Target, zymogen granule protein 16 homolog B-like from Laurasiatheria: MLLWLTLAVLWSTPCWADQMYGNARGTYFSSTPDNTNDISGIRVSISLIGIIRSVQLRYGSNWSGIYGVRGGWAEEFLLGPDEYIVGLVGSHGIYISYLVVYTNLGRWAPLGMGRGYSFTASPNEPGKILTGIFGRTHGLGITGIGFKWDYPLADQPPTPAPIPALSTRPKEFTQLHTALACGL

Starting design, a 65-residue minibinder: MEVELLPGDYVIVRYDGDDDDFGASELIMRNVPGALEEFLEHAESPAEAAFYRRAYAAMREREAQ

Predicted structure:
Amino acid sequence: MLLWLTLAVLWSTPCWADQMYGNARGTYFSSTPDNTNDISGIRVSISLIGIIRSVQLRYGSNWSGIYGVRGGWAEEFLLGPDEYIVGLVGSHGIYISYLVVYTNLGRWAPLGMGRGYSFTASPNEPGKILTGIFGRTHGLGITGIGFKWDYPLADQPPTPAPIPALSTRPKEFTQLHTALACGL
Amino acid sequence: MEVELLPGDYVIVRYDGDDDDFGASELIMRNVPGALEEFLEHAESPAEAAFYRRAYAAMREREAQ
């Protein structure tokens, strides 16, 4: 009897899909993954009225393309060696107005000049770091933002030495299966 | 619309979320010269332009208090 109720609860549990903060209107974007470098910096552009127009991510020594709307004033935060973004706090109304990034080394940086409805974003597992972003763009800037979390590439075996022990473990299948199991 | 004034020229304009295309209930921004013009330049419909004009009018009314 309880086993059936447990199965029903598992089917109805919250989705493990990525969380988006803000509102869902606008054109979707998703950062292109970098398979060689972890994120080494974040840059935002801020409009005259104090909203975040765009975000860029730094991988190694190179900046990504612009996610969002061109223009505004740039603010950036560069990470040092073995430094990763492990959490964010932000605020929004119609637009994302403010992001604070936190690192594993105890540093933090405010990006933007906002107030509003607050959110906190962190990985669901210890040791994961920010590896990407996604969101929505409309009008003046970014209306919604979400964060991709994974383990650092530096914590994985070197790329030239693949992980043979994982060859029989369906890690990719597990990730896909988890997404399908949410039913969202 | 309700307007809350904050430090640093910031305002929160609170409204009924059913009255716009954004599905949100708050516009958070700096109330500075050029703000309305920036909104109107990037408005993607007449309804959005009207929304921004109403918000700006509310901000000016609040400042007069």

The site consists mostly of loops. The target's Leu48, Ile49, Ile94 and Leu140 offer hydrophobic surface, while its Arg25, Arg53, Arg115 and His138 offer polar partners. The binder's third strand makes backbone hydrogen bonds to target Ile49 and Ile94, and its helices meet the region around target Leu140. Below, residues belong to the binder unless assigned to the target.

None of these binders has been made or assayed; all structures and outcomes are computed.

## Design 1

The predicted effect of Tyr10 to Asp, Leu27 to Tyr and Met29 to Asn on binding is strongly detrimental. In the starting design, these strand residues lie against target Met113, Ile94 and Ile49, respectively. The variant has no reliable docking arrangement. Lost hydrophobic packing is a plausible cause, and the starting design remains the incumbent.

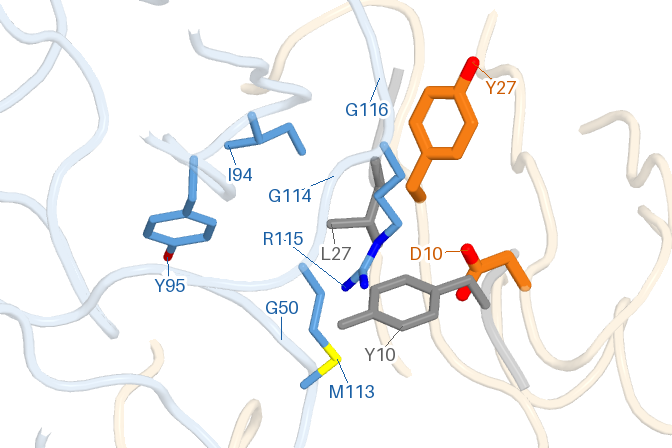
Leu27 to Tyr and Tyr10 to Asp near target Ile94 and Met113, with old side chains gray, new ones orange and target residues blue. These views use one predicted model apiece and draw its polar contacts as dashes; the discussion ignores those that don't recur across predictions.

## Design 2

Tyr15 to Phe, Ile28 to Tyr and Met29 to Phe together improve predicted affinity. Strand positions 15 and 29 keep their respective partners, target Ile94 and Ile49, while position 28 stays against target Arg115. Phenyl rings may suit the isoleucines, and tyrosine can lie along an arginine, but the contributions cannot be separated. All three mutations carry forward.

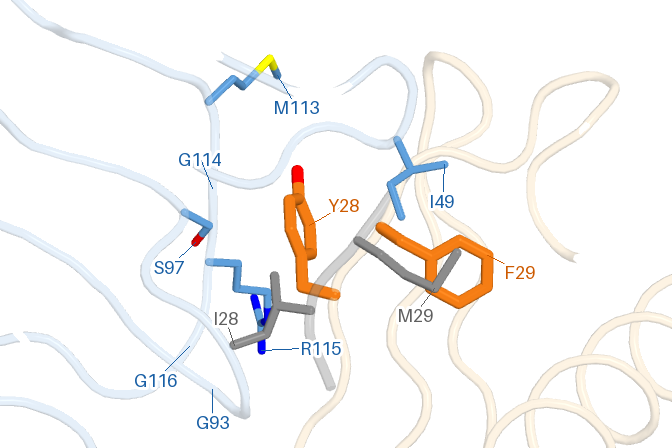
Ile28 to Tyr and Met29 to Phe, with target Ile49 and Arg115.

## Design 3

Combining Pro7 to Asp, Asp20 to Pro and Ser25 to Gly strengthens modelled binding. None of the new residues holds a steady target contact here, and strand position 25 loses its hydrogen bond to target Tyr117. Tyr52 gains packing against target Leu140, but other packing disappears, so the contacts do not readily explain the gain. This becomes the incumbent.

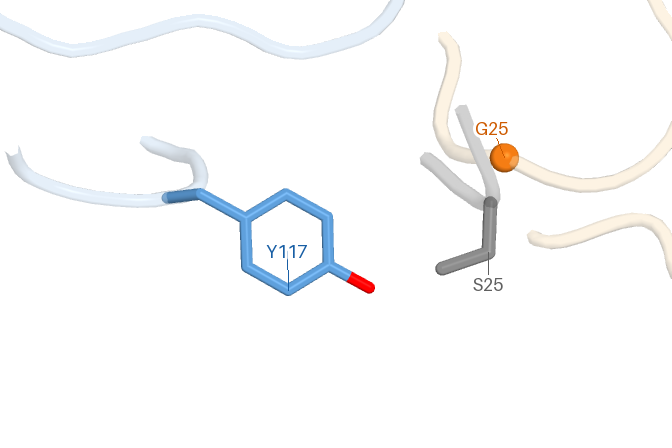
Ser25 to Gly beside target Tyr117.

## Design 4

If Asp21 to Lys, Glu48 to Asn and Tyr52 to Asn are made, binding is likely to be far poorer. Loop residue Asp21 and helix residue Glu48 form salt bridges with target Arg25, while Tyr52 hydrogen-bonds to target Tyr95. No dependable complex emerges, perhaps partly because the arginine loses its acidic partners and faces a lysine.

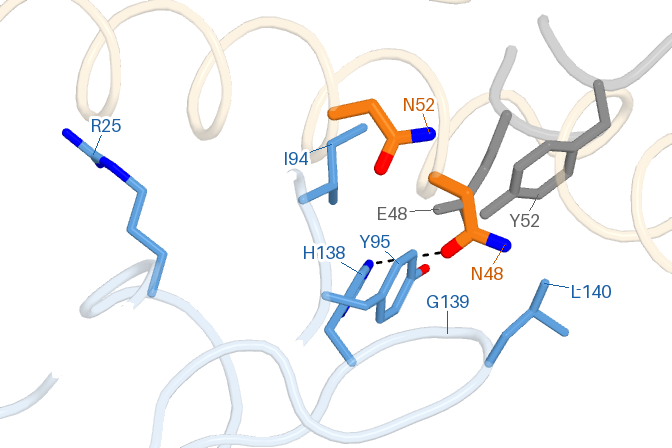
Glu48 to Asn and Tyr52 to Asn, with target Arg25, Tyr95 and His138.

## Design 5

With Val32 to Asp, Glu38 to Thr and His42 to Lys in place, the binder is expected to bind much worse. The incumbent's loop residue Val32 touches target Leu48, and Glu38 and His42 engage target Arg53 from the first helix. The variant's placement is uncertain, but an acid beside leucine and a lysine beside arginine both look unfavorable.

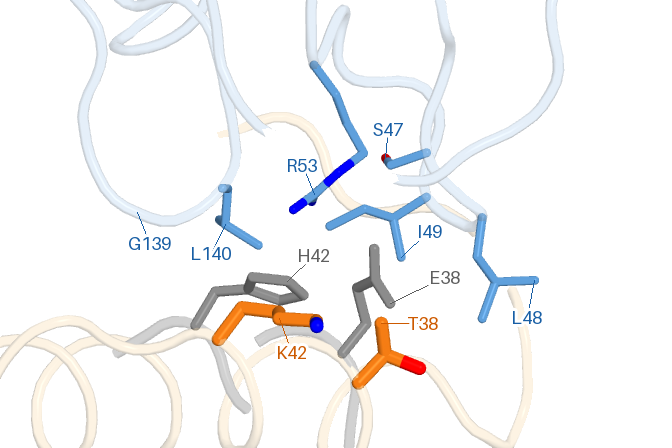
His42 to Lys and Glu38 to Thr, overlaid on the earlier pose near target Arg53 and Leu140.

## Design 6

The computed effect of Phe22 to Val, Phe29 to Arg and Tyr52 to Phe is a large loss, with no trustworthy pose. The mutations shrink a loop side chain touching target Arg25 and Ile94, put charge beside target Ile49, and remove the hydroxyl that bonds to target Tyr95. Any could contribute.

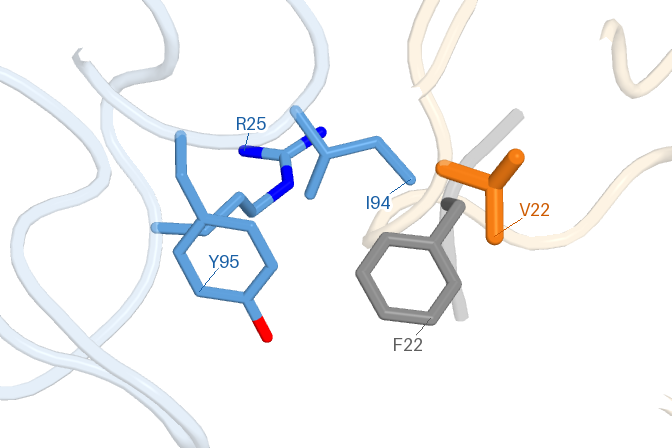
Phe22 to Val, with target Arg25, Ile94 and Tyr95.

## Design 7

Phe29 to Tyr, Ala35 to Gly and Tyr52 to Asn sharply weaken predicted affinity, leaving the docking unresolved. Ala35 only grazes target Ile49, although glycine could loosen the first helix. Asparagine at 52 is probably too short to replace tyrosine against target Tyr95 and Leu140.

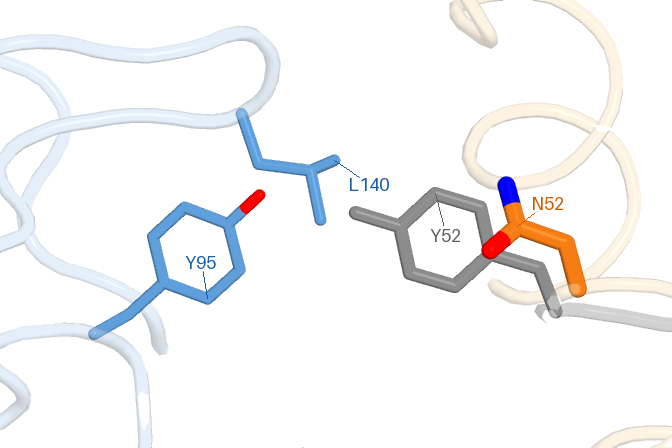
Tyr52 to Asn, overlaid on the earlier pose beside target Tyr95 and Leu140.

## Design 8

Glu38 to Gly alone greatly weakens modelled binding, and no reliable complex remains. Glu38 rests against target Ile49 and forms a salt bridge with target Arg53. Glycine has no side chain for either job and tends to destabilize helices, so the loss may reflect both interface and fold.

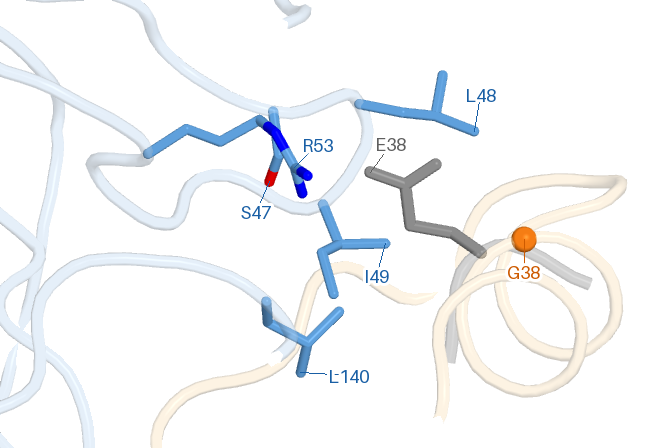
Glu38 to Gly, overlaid on the earlier pose near target Ile49 and Arg53.

## Design 9

If Glu26 to Asn, Arg30 to Met and Tyr52 to Arg are combined, expected binding is far poorer, with no settled pose. Positions 26 and 30 bond to target Ile94 and Ile49 through the backbone, which other residues could in principle preserve. That casts suspicion on Arg52, a charge where a ring meets target Leu140, without proving it responsible.

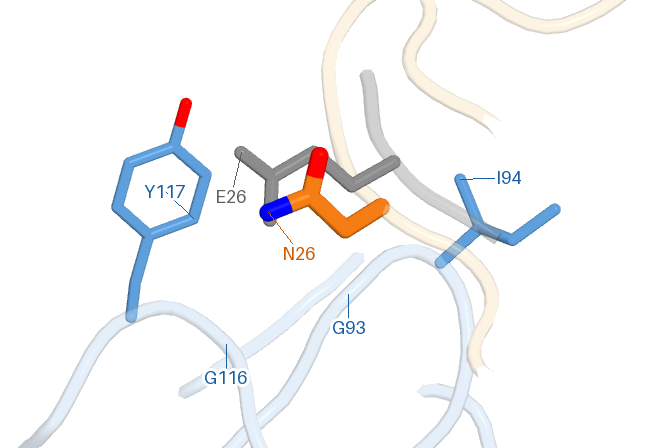
Glu26 to Asn, overlaid on the earlier pose near target Ile94 and Tyr117.

## Design 10

With Asp21 to Tyr, Phe22 to Asp and Tyr28 to Gln, the binder is predicted to bind about the same. Position 22 lets go of target Arg25 and Ile94, but Tyr21 now covers both, at the cost of Asp21's salt bridge. Gln28 adds hydrogen bonds to target Ser91, Ser97 and the His92 backbone. Gains may offset losses, and the incumbent stays.

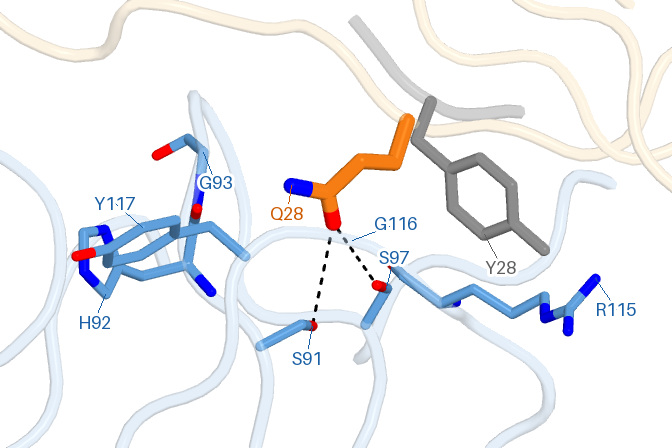
Tyr28 to Gln among target Ser91, His92, Ser97 and Arg115.

## Design 11

The effect of Ile12 to Leu on predicted binding is favorable. Neither side chain at this second-strand position steadily touches the target, so direct contacts do not explain the result. Leucine may adjust the binder's internal packing. The mutation joins the incumbent.

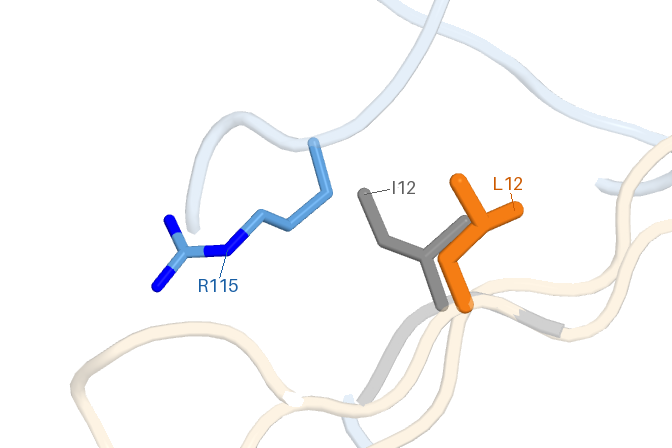
Ile12 to Leu, shown with target Arg115.

## Design 12

Phe22 to Ile, Glu26 to Tyr and Tyr52 to Val greatly reduce computed affinity, and the binder cannot be placed reliably. The incumbent's Glu26 hydrogen-bonds to target Tyr117, where a bulky ring might fit poorly. The other mutations remove rings facing target Ile94 and Leu140, possibly leaving gaps.

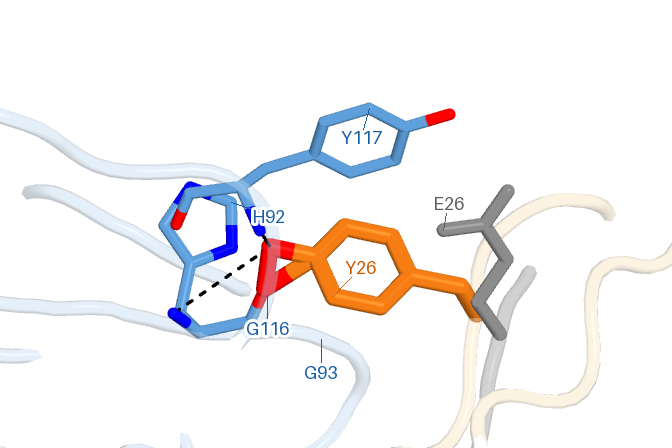
Glu26 to Tyr near target His92 and Tyr117.

## Design 13

Asp21 to His leaves modelled binding essentially unchanged. The salt bridge to target Arg25 goes, but histidine still lies against that arginine and gains a hydrogen bond to target His138. This loop position appears able to exchange one interaction for another. The incumbent keeps Asp21.

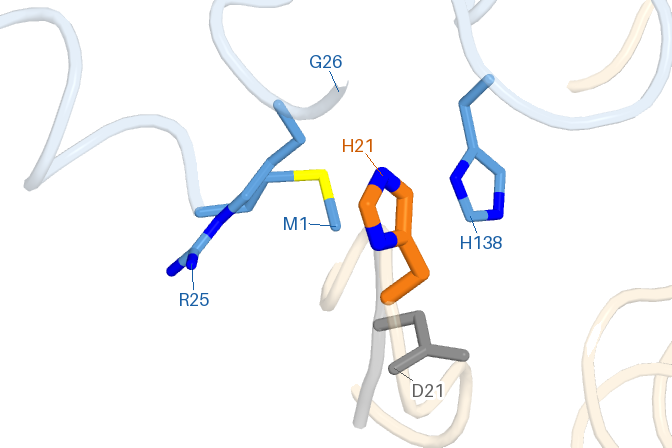
Asp21 to His, with target Arg25 and His138.

## Design 14

If Glu44 to Leu is made, binding is expected to be comparable. Leucine preserves this loop's packing against target His138 and Gly139, while the hydrogen bond to that glycine's backbone disappears, as does His42's contact with it. The bond therefore seems dispensable, though Glu44 is retained.

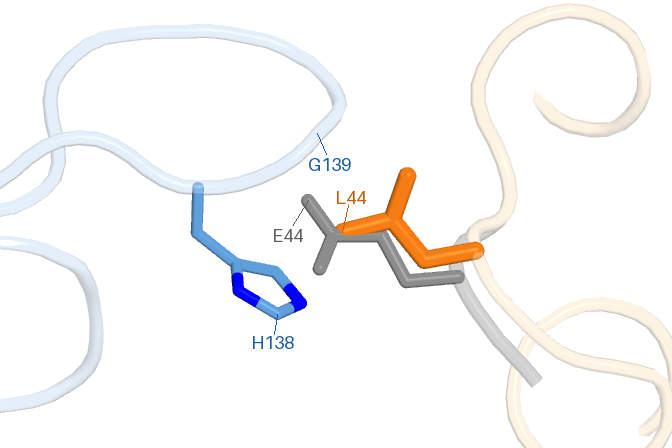
Glu44 to Leu beside target His138 and Gly139.

## Design 15

With Gly8 to Glu, Val32 to Trp and Glu44 to Leu in its loops, the binder is predicted to bind far worse. The pose shifts: Trp32 loses hold of target Leu48, Glu8 has no steady partner, and Leu44 moves to target Arg53 and Gly71. Since Leu44 alone is tolerated, the bulky tryptophan or the lost glycine is the likelier cause.

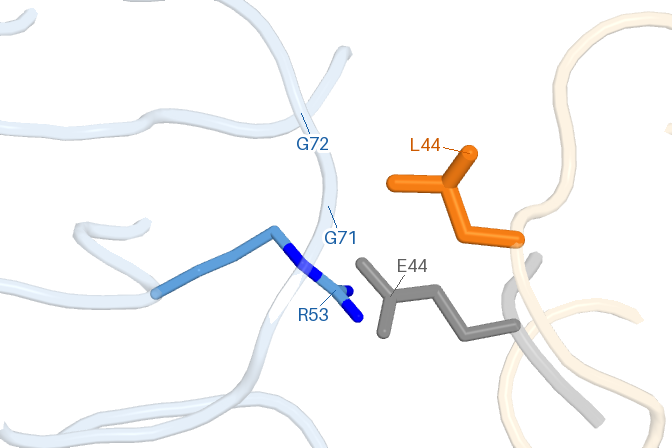
Glu44 to Leu near target Arg53 and Gly71, with the old binder overlaid on the new pose.

## Design 16

The computed effect of Phe29 to Tyr is roughly neutral. Either ring rests against target Ile49, and the hydroxyl adds no contact. This suggests that Design 7 suffers mainly from its other mutations. Phe29 stays.

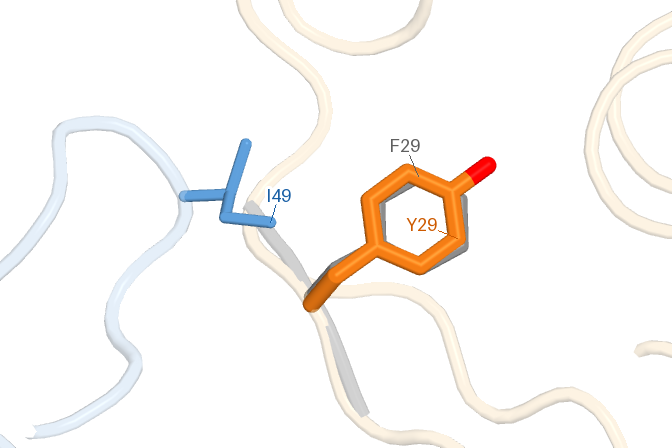
Phe29 to Tyr beside target Ile49.

## Design 17

Phe15 to Gly, Arg30 to Lys and Tyr52 to Val severely weaken predicted affinity. Lys30 preserves the backbone bond and packing with target Ile49. However, Gly15 and the unchanged Leu27 lose target Ile94, and Val52 reaches neither target Tyr95 nor Leu140. The missing rings are the more probable explanation.

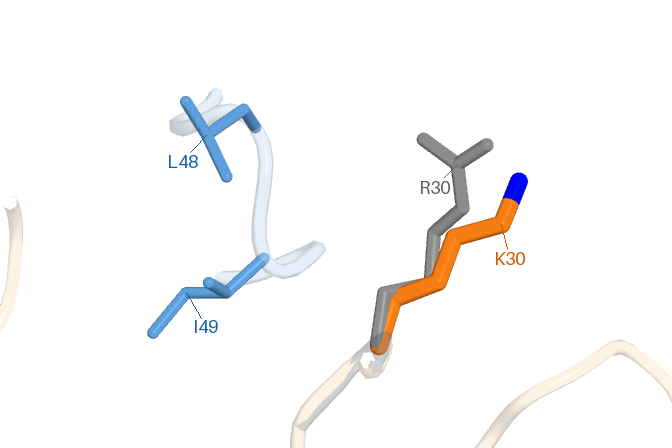
Arg30 to Lys beside target Leu48 and Ile49.

## Design 18

If Leu6 to Arg, His42 to Gln and Glu44 to Asp are made, modelled binding is much poorer, without a credible pose. Leu6, on the first strand, brushes target Arg115, so arginine there could be repelled. Glutamine may also fail to reproduce His42's fit against target Arg53 and Leu140, and aspartate shortens the reach toward target Gly139.

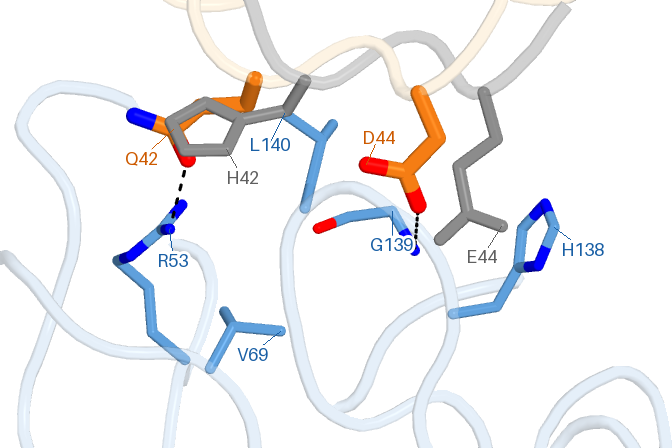
His42 to Gln and Glu44 to Asp, with target Arg53, His138, Gly139 and Leu140.

## What the predictions favor

The best overall is Design 11, predicted to bind far better than the start and with a confidently modelled interface. It carries Pro7 to Asp, Ile12 to Leu, Tyr15 to Phe, Asp20 to Pro, Ser25 to Gly, Ile28 to Tyr and Met29 to Phe.

Final sequence: MEVELLDGDYVLVRFDGDDPDFGAGELYFRNVPGALEEFLEHAESPAEAAFYRRAYAAMREREAQ

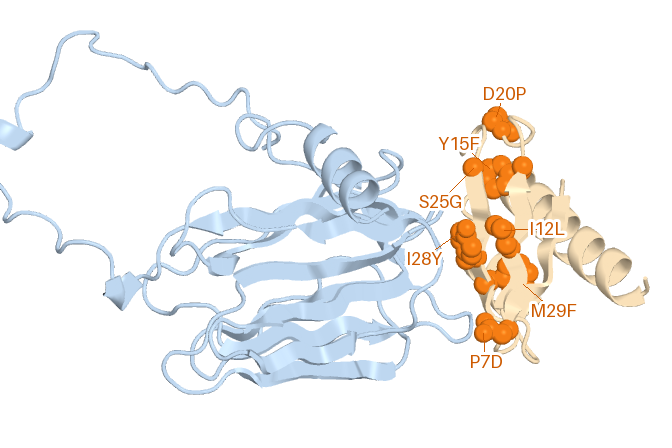
The final complex, with the target pale blue, the binder pale orange and side chains differing from the start as orange spheres.

The predictions favor a strand whose backbone bonds to target Ile94 and Ile49 from positions 26 and 30, surrounded by hydrophobic side chains. Phe15, Phe22 and Leu27 cover target Ile94, Phe39 and either Phe or Tyr at 29 cover target Ile49, and Val32 meets target Leu48.

They also favor partners for the target's arginines. Glu38, facing target Arg53 alongside His42, has the clearest individual support. In the final model, Asp7 and Tyr28 engage target Arg115, and Asp21 pairs with target Arg25. Tyr52 offers a hydroxyl to target Tyr95 and a ring to target Leu140; every design replacing it fares far worse, although none changes it alone.

Positions 21 and 44 tolerate substitutions that preserve packing. The changes to avoid, on these predictions, are glycine at 38 and, less certainly, replacing Tyr52 or His42, stripping rings from around target Ile94 without compensation, or putting charge at the hydrophobic positions 29 and 32.